# Mutating an antibody Fv against an ArnR1-like winged helix-turn-helix domain

The target was an ArnR1-like winged helix-turn-helix domain-containing protein from the TACK group.

Target sequence: MNEESKIRRLLIALAGASGPVTVDYILLHSKLDNPQEFLEILEKRGLVKKIICSEWSPCMNPRYQLTSVEKVYEILAGNLSIKDLEKQSQV

Starting Fv, numbered sequentially along each chain: VH: EVKLVESEGGLVQPGSSMKFSCTASGFTFSFALMAWVRQVPGKGLEWVANIHPEDGDTDYLDSLKSRFIISRDNAKNILYLQMSSLKSEDTATYYCARLGYTEDGSYWGQGTTLTVSS VL: DIVMTQSQKFMSTSVGDRVSVTCKASQNVQSAVAWYQQKPGQSPKALIYSASSRVSGVPDRFTGSGSGTDFTLTINNVQSEDLAYFCQQYYSPPLTFGGGTKLEIK

Structure prediction before any mutation:
Amino acid sequence: MNEESKIRRLLIALAGASGPVTVDYILLHSKLDNPQEFLEILEKRGLVKKIICSEWSPCMNPRYQLTSVEKVYEILAGNLSIKDLEKQSQV
Amino acid sequence: EVKLVESEGGLVQPGSSMKFSCTASGFTFSFALMAWVRQVPGKGLEWVANIHPEDGDTDYLDSLKSRFIISRDNAKNILYLQMSSLKSEDTATYYCARLGYTEDGSYWGQGTTLTVSS
Amino acid sequence: DIVMTQSQKFMSTSVGDRVSVTCKASQNVQSAVAWYQQKPGQSPKALIYSASSRVSGVPDRFTGSGSGTDFTLTINNVQSEDLAYFCQQYYSPPLTFGGGTKLEIK
């Protein structure tokens, strides 16, 4: 499976969730062996944020969430390239 | 709200074929990992198959993959299970499920009953 | 296939008790374990994901623990309903279930 196909699976897995997800969710829903390198790339491109839950809201750490589902729709449709997202604002 | 509604079940003879459908609403179906799970009366739950949203990649219980086909229509928000060469051991309640190992949880339909009997 | 074993099919208990339901995986599944509750005549309802994380709206009297091969659902302040509890691994397809544990309330 090439890099583009892996990134598409990861984006779809994240877009399918209504909130932050754990790594075990990502492994199942994307069928990727090692999603961590792609999660780092997407975080640096501003598409994904990493969430560390506090003791006040305990959860399984780390968790990941899309910053914009709309951008994912554009990427999947071929209307936006991940390369074009360098230096985008973090939300 | 999430809804999963399975098509009507039935009583069929061994060797028959049958197709279940499951109509989904309340979530983005085209991004969801969908599954069929069955429960034999008095027995535990048995995962039948799942289907991934993007490329339709499937996983089956090994004993069923020669006879059962999971499929999806993302335009209509429908999940299907085509069953052929049915045996009495296929008698069960079949649940349509959106798999979700998140704080929202996996969601299951009400189930539909298949009875395979002579 | 990964076998999930719930060694106790039935457990007798009383309202207000603390009960632990156990589940053992035939191989390391890390933390990819879910727990479900099933009432008679109803479909299963998710309680726990990732071994220890509660689904939204699930009371904190339900606590999941464990990793690797040994998992526990602890139920504090048991209520008056007879219920069944299932574990499930989702580390690798096929996504296998435990045989279930039914609570019998005395």

All structures and binding outcomes were computed, and none came from measurement.

## Round 1: Heavy-chain F31L + L99N

Heavy-chain F31L + L99N scored level with the starting design, which remained the template. In CDR-H1, F31 lay against the target's helical residues I12, A15, Y73 and L76; the smaller leucine reached all but L76. Position 99 in CDR-H3 only grazed target H29, whether as leucine or asparagine. Keeping most of the hydrophobic contact may explain why the pair was tolerated.

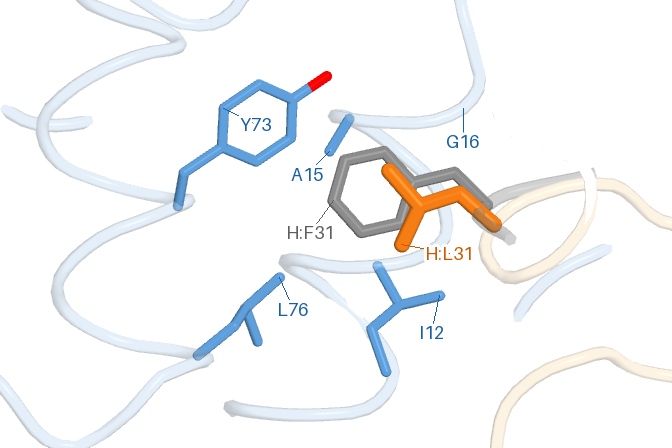
Heavy-chain F31L beside target I12, A15, Y73 and L76, with the old side chain gray, the new one orange and target residues blue. These views use one predicted model apiece and draw its polar contacts as dashes; the discussion ignores those that don't recur across predictions.

## Round 2: Light-chain S50K

Light-chain S50K was strongly disfavored by the calculation and was discarded. The CDR-L2 serine had only brushed target T22 and M60, yet the lysine variant could not be placed reliably on the target. Such light contacts did not explain the loss, although a long, charged side chain may have lacked room.

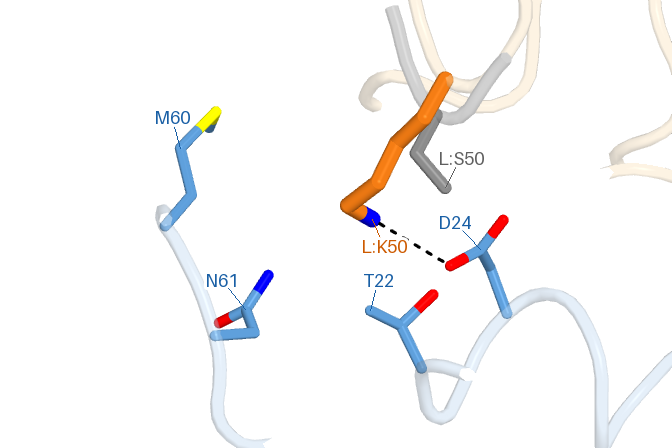
Light-chain S50K with target T22, D24, M60 and N61.

## Round 3: Heavy-chain Y101F

Computed binding went up with heavy-chain Y101F, and this variant became the template. Both rings rested on target L28, so removing the hydroxyl plausibly suited that nonpolar neighbor. Elsewhere, heavy-chain R98 gained a hydrogen bond to the backbone of target G16, while heavy-chain D57 lost its salt bridge to target K31.

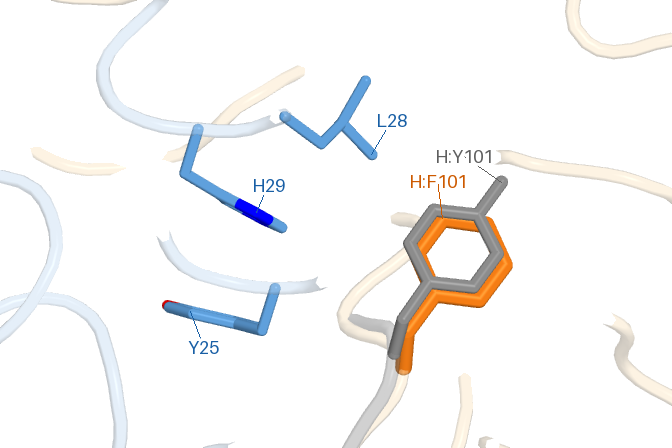
Heavy-chain Y101F with target Y25, L28 and H29.

## Round 4: Heavy-chain P53N

Heavy-chain P53N was expected to hurt binding and was not kept. Asparagine preserved this CDR-H2 position's contact with target I12, but the bond from heavy-chain R98 to target G16 disappeared. A polar amide was probably a poorer partner for isoleucine, and losing proline may have loosened the loop.

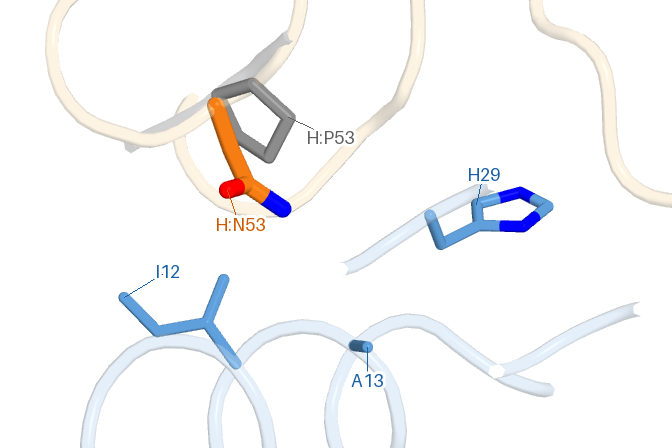
Heavy-chain P53N with target I12, A13 and H29.

## Round 5: Light-chain A32R

Light-chain A32R scored below the template and was dropped. Where the CDR-L1 alanine had scarcely reached target D24, arginine lay against it and formed a salt bridge. However, light-chain Y90 lost its packing and hydrogen bond with D24, and light-chain S53 lost its hydrogen bond to target R63. The new charge pair apparently cost more than it supplied.

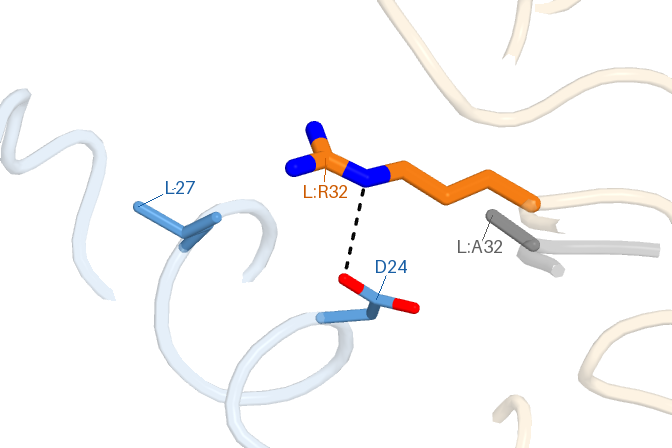
Light-chain A32R with target D24 and L27.

## Round 6: Heavy-chain T102S

Heavy-chain T102S was predicted to be advantageous and was carried forward. Serine kept the CDR-H3 contact with target Y25 despite having one less methyl group. Heavy-chain D57 regained its salt bridge to target K31, the heavy-chain T58 backbone bonded to the same lysine, and heavy-chain D104 bonded to the target S18 backbone.

In exchange, heavy-chain E54 stopped packing against target R8, and the hydrogen bonds from heavy-chain R98 to target G16 and light-chain Y90 to target D24 were lost. The smaller residue may have let the loop settle more comfortably.

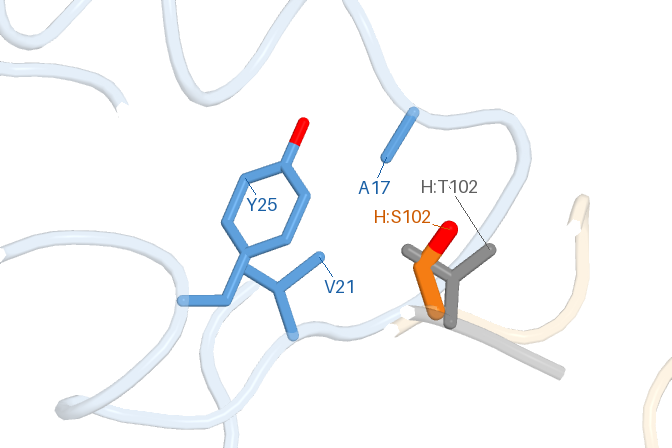
Heavy-chain T102S with target A17, V21 and Y25.

## Round 7: Heavy-chain H52Y

Heavy-chain H52Y left computed binding essentially unchanged, so the template stood. Like histidine, tyrosine donated a hydrogen bond to the backbone of target L28 and lay against target H29 and K31. Hydrogen bonds around target S18 were rearranged, light-chain P93 reached target L28, and heavy-chain T58 lost its bond to K31. Either polar ring seemed able to fill this CDR-H2 role.

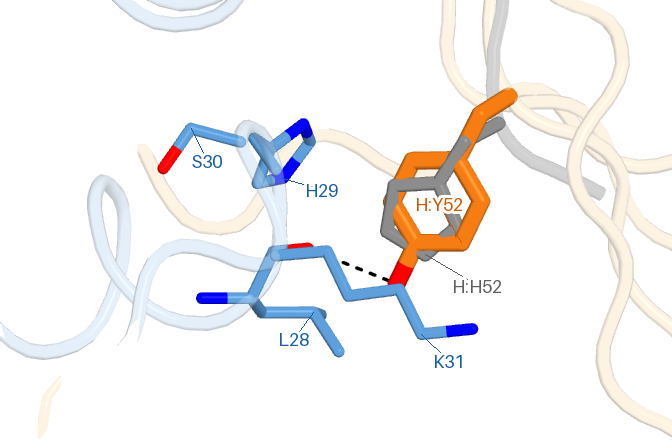
Heavy-chain H52Y with target L28, H29, S30 and K31.

## Round 8: Heavy-chain E54R + light-chain L95G

Heavy-chain E54R + light-chain L95G scored far below the template and was rejected. No dependable binding mode emerged. E54 had formed a salt bridge with target R8 and touched target I12, while L95 in CDR-L3 had covered target L28. Arginine could have repelled R8, and glycine removed a hydrophobic side chain, but their effects could not be separated.

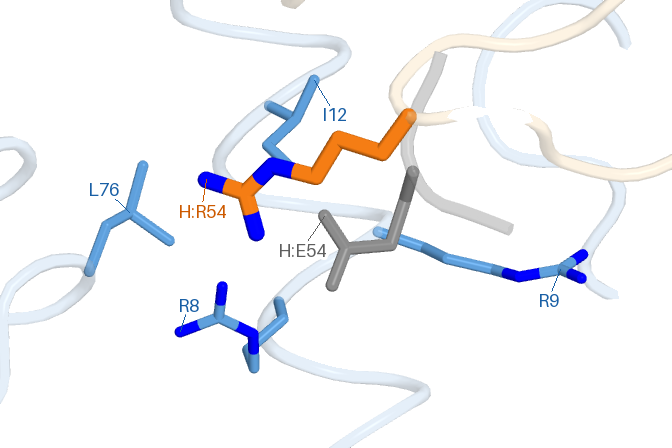
Heavy-chain E54R, laid onto the earlier design's pose, with target R8, R9, I12 and L76.

## Round 9: Heavy-chain L33K

Heavy-chain L33K was predicted to be severely damaging and was set aside. The CDR-H1 leucine had nestled against target L28 and H29, whereas the lysine variant's position on the target was uncertain. Burying a positive charge against this largely nonpolar patch was a likely cause.

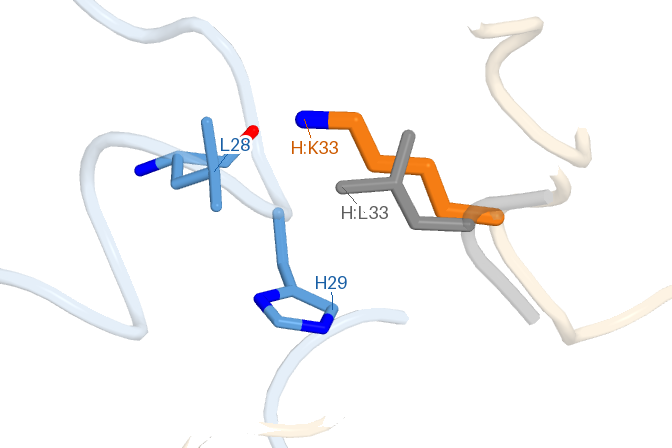
Heavy-chain L33K, laid onto the earlier design's pose, with target L28 and H29.

## Round 10: Heavy-chain H52Y + G100S

The calculation favored heavy-chain H52Y + G100S, and both mutations entered the template. Y52 retained the histidine's contacts, and S100, like glycine, only skimmed target Y25 and H29. The heavy-chain F101 backbone gained a hydrogen bond to H29 as the heavy-chain L99 backbone lost one. Light-chain S50 and Y90 both bonded to target D24, while light-chain A32 eased away from it and heavy-chain T58 released target K31.

Because H52Y alone had made little difference on the same template, the gain appeared to need G100S, either by itself or together with Y52. Replacing flexible glycine may have steadied CDR-H3.

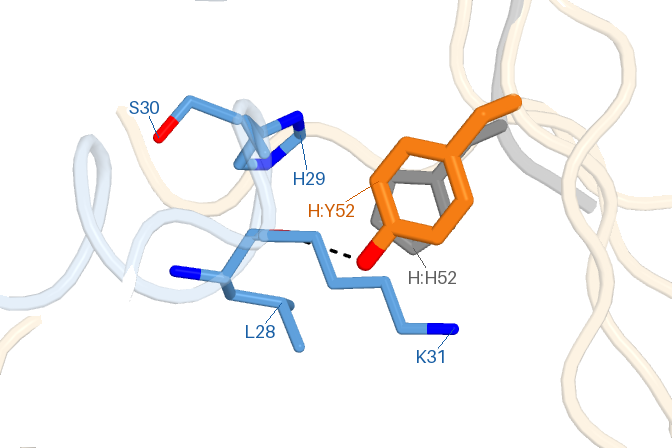
Heavy-chain H52Y with target L28, H29, S30 and K31.

## Round 11: Heavy-chain F31I

Computed binding went down sharply with heavy-chain F31I, which was not retained. Isoleucine made no lasting contact with the target, abandoning I12, A15, Y73 and L76. The Fv shifted, separating heavy-chain P53 from target I12 and removing heavy-chain D104's packing against target S18. Since leucine had been tolerated here in round 1, albeit with another mutation and an earlier template, isoleucine's branching next to the backbone was a likelier problem than the missing ring.

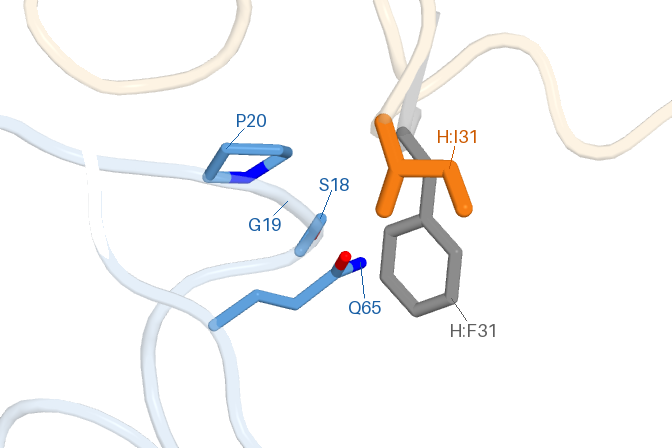
Heavy-chain F31I, with the old binder laid onto the new pose, beside target S18, G19, P20 and Q65.

## Round 12: Heavy-chain S102T

Heavy-chain S102T was disfavored by the calculation, and serine stayed. Threonine still touched target Y25, but the heavy-chain F101 backbone bond to target H29 and heavy-chain D104's packing against target S18 were lost. This reversal agreed with round 6, suggesting that the extra methyl group disturbed the loop's fit.

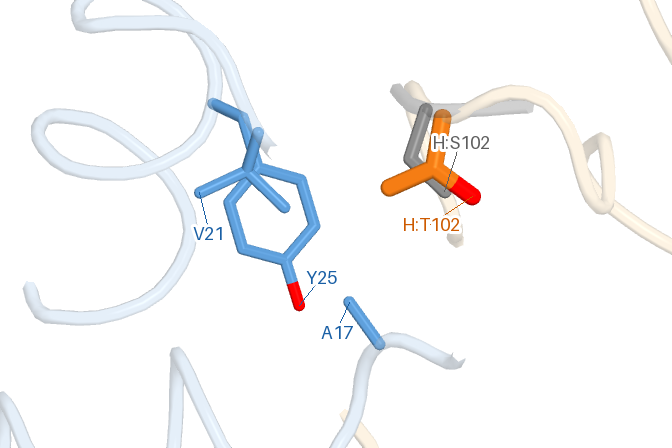
Heavy-chain S102T with target A17, V21 and Y25.

## Round 13: Heavy-chain F101L

Heavy-chain F101L was expected to hurt binding, so phenylalanine remained. Leucine kept the contact with target L28 but lost the backbone bond to target H29. The heavy-chain L99 and S100 backbones bonded to H29 instead, and heavy-chain R98 again reached target G16. Heavy-chain D57 and D104 lost their packing against target K31 and S18, respectively. Together with round 3, this suggested that a flat, nonpolar ring fitted best.

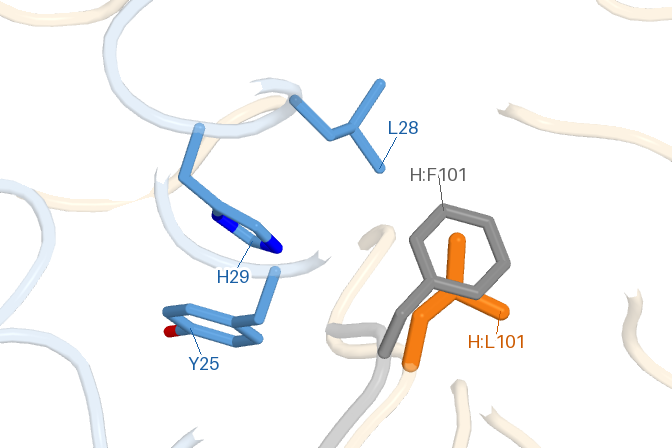
Heavy-chain F101L with target Y25, L28 and H29.

## Round 14: Light-chain A32S

Light-chain A32S was predicted to be tolerated, without an advantage, and was not adopted. Serine, like alanine, made only glancing contact with target D24. Unlike arginine, it was presumably small enough to leave neighboring interactions intact.

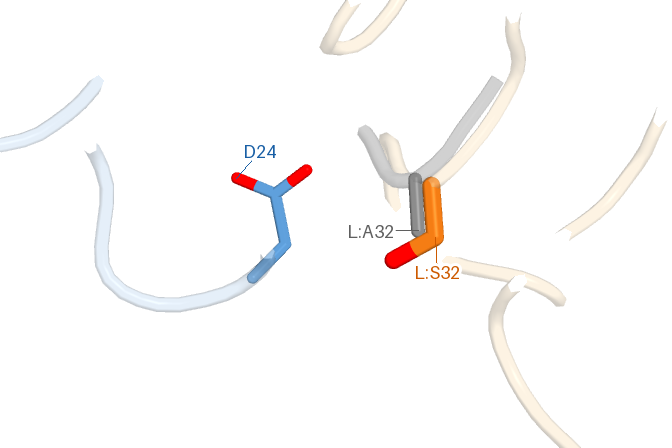
Light-chain A32S with target D24.

## Round 15: Heavy-chain L99I

Heavy-chain L99I scored about the same as the template, which was retained. Both isomers lay at the fringe of target H29. As round 1 had hinted, this side chain seemed to contribute little directly.

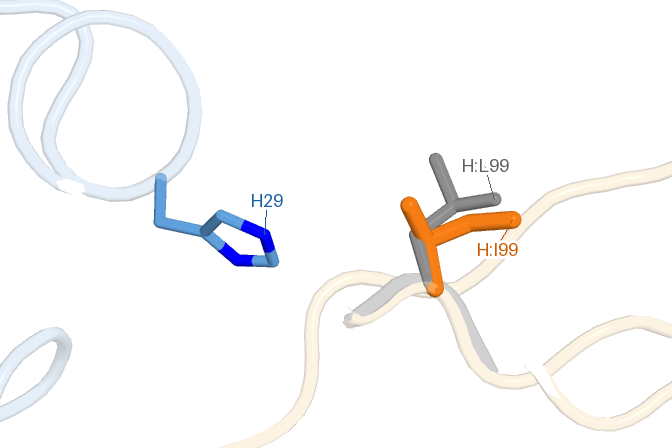
Heavy-chain L99I with target H29.

## What the predictions favored

The best design was the round 10 template, carrying heavy-chain H52Y + G100S + Y101F + T102S. It scored far above the start, and its interface was predicted with confidence.

Final sequence: VH: EVKLVESEGGLVQPGSSMKFSCTASGFTFSFALMAWVRQVPGKGLEWVANIYPEDGDTDYLDSLKSRFIISRDNAKNILYLQMSSLKSEDTATYYCARLSFSEDGSYWGQGTTLTVSS VL: DIVMTQSQKFMSTSVGDRVSVTCKASQNVQSAVAWYQQKPGQSPKALIYSASSRVSGVPDRFTGSGSGTDFTLTINNVQSEDLAYFCQQYYSPPLTFGGGTKLEIK

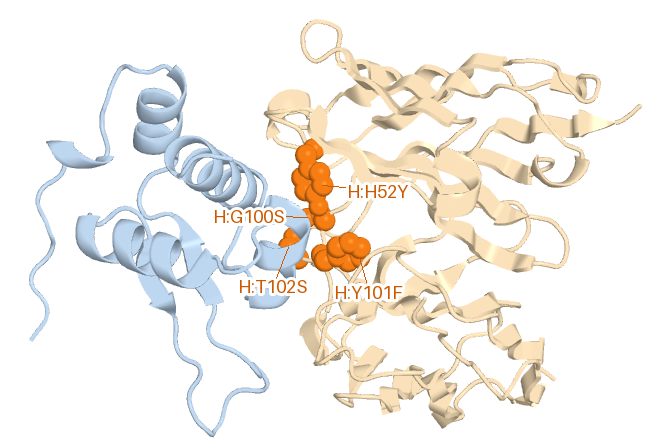
The final complex, with the target pale blue, the Fv pale orange and side chains that differ from the start shown as orange spheres.

The predictions favored hydrophobic cover for two helical patches. Heavy-chain F31 and P53 met the patch around target I12, while heavy-chain L33 and F101, with light-chain Y90 and L95, surrounded target L28. In the heavy chain, position 101 did best as phenylalanine and 102 as serine, and serine at 100 was favored alongside tyrosine at 52.

Polar partners completed the modelled interface, although most were not tested individually. Acidic heavy-chain E54, D55, D57 and D59 faced target R8, R9 and K31, and heavy-chain D104 bonded to target S18. Light-chain hydroxyls engaged target D24 through S50 and Y90, and target R63 through Y49 and S53.

The calculations argued against long, basic residues at heavy-chain 33 and light-chain 32 and 50, and against combining charge reversal at heavy-chain 54 with glycine at light-chain 95. They also disfavored asparagine at heavy-chain 53 and branching next to the backbone at heavy-chain 31 and 102.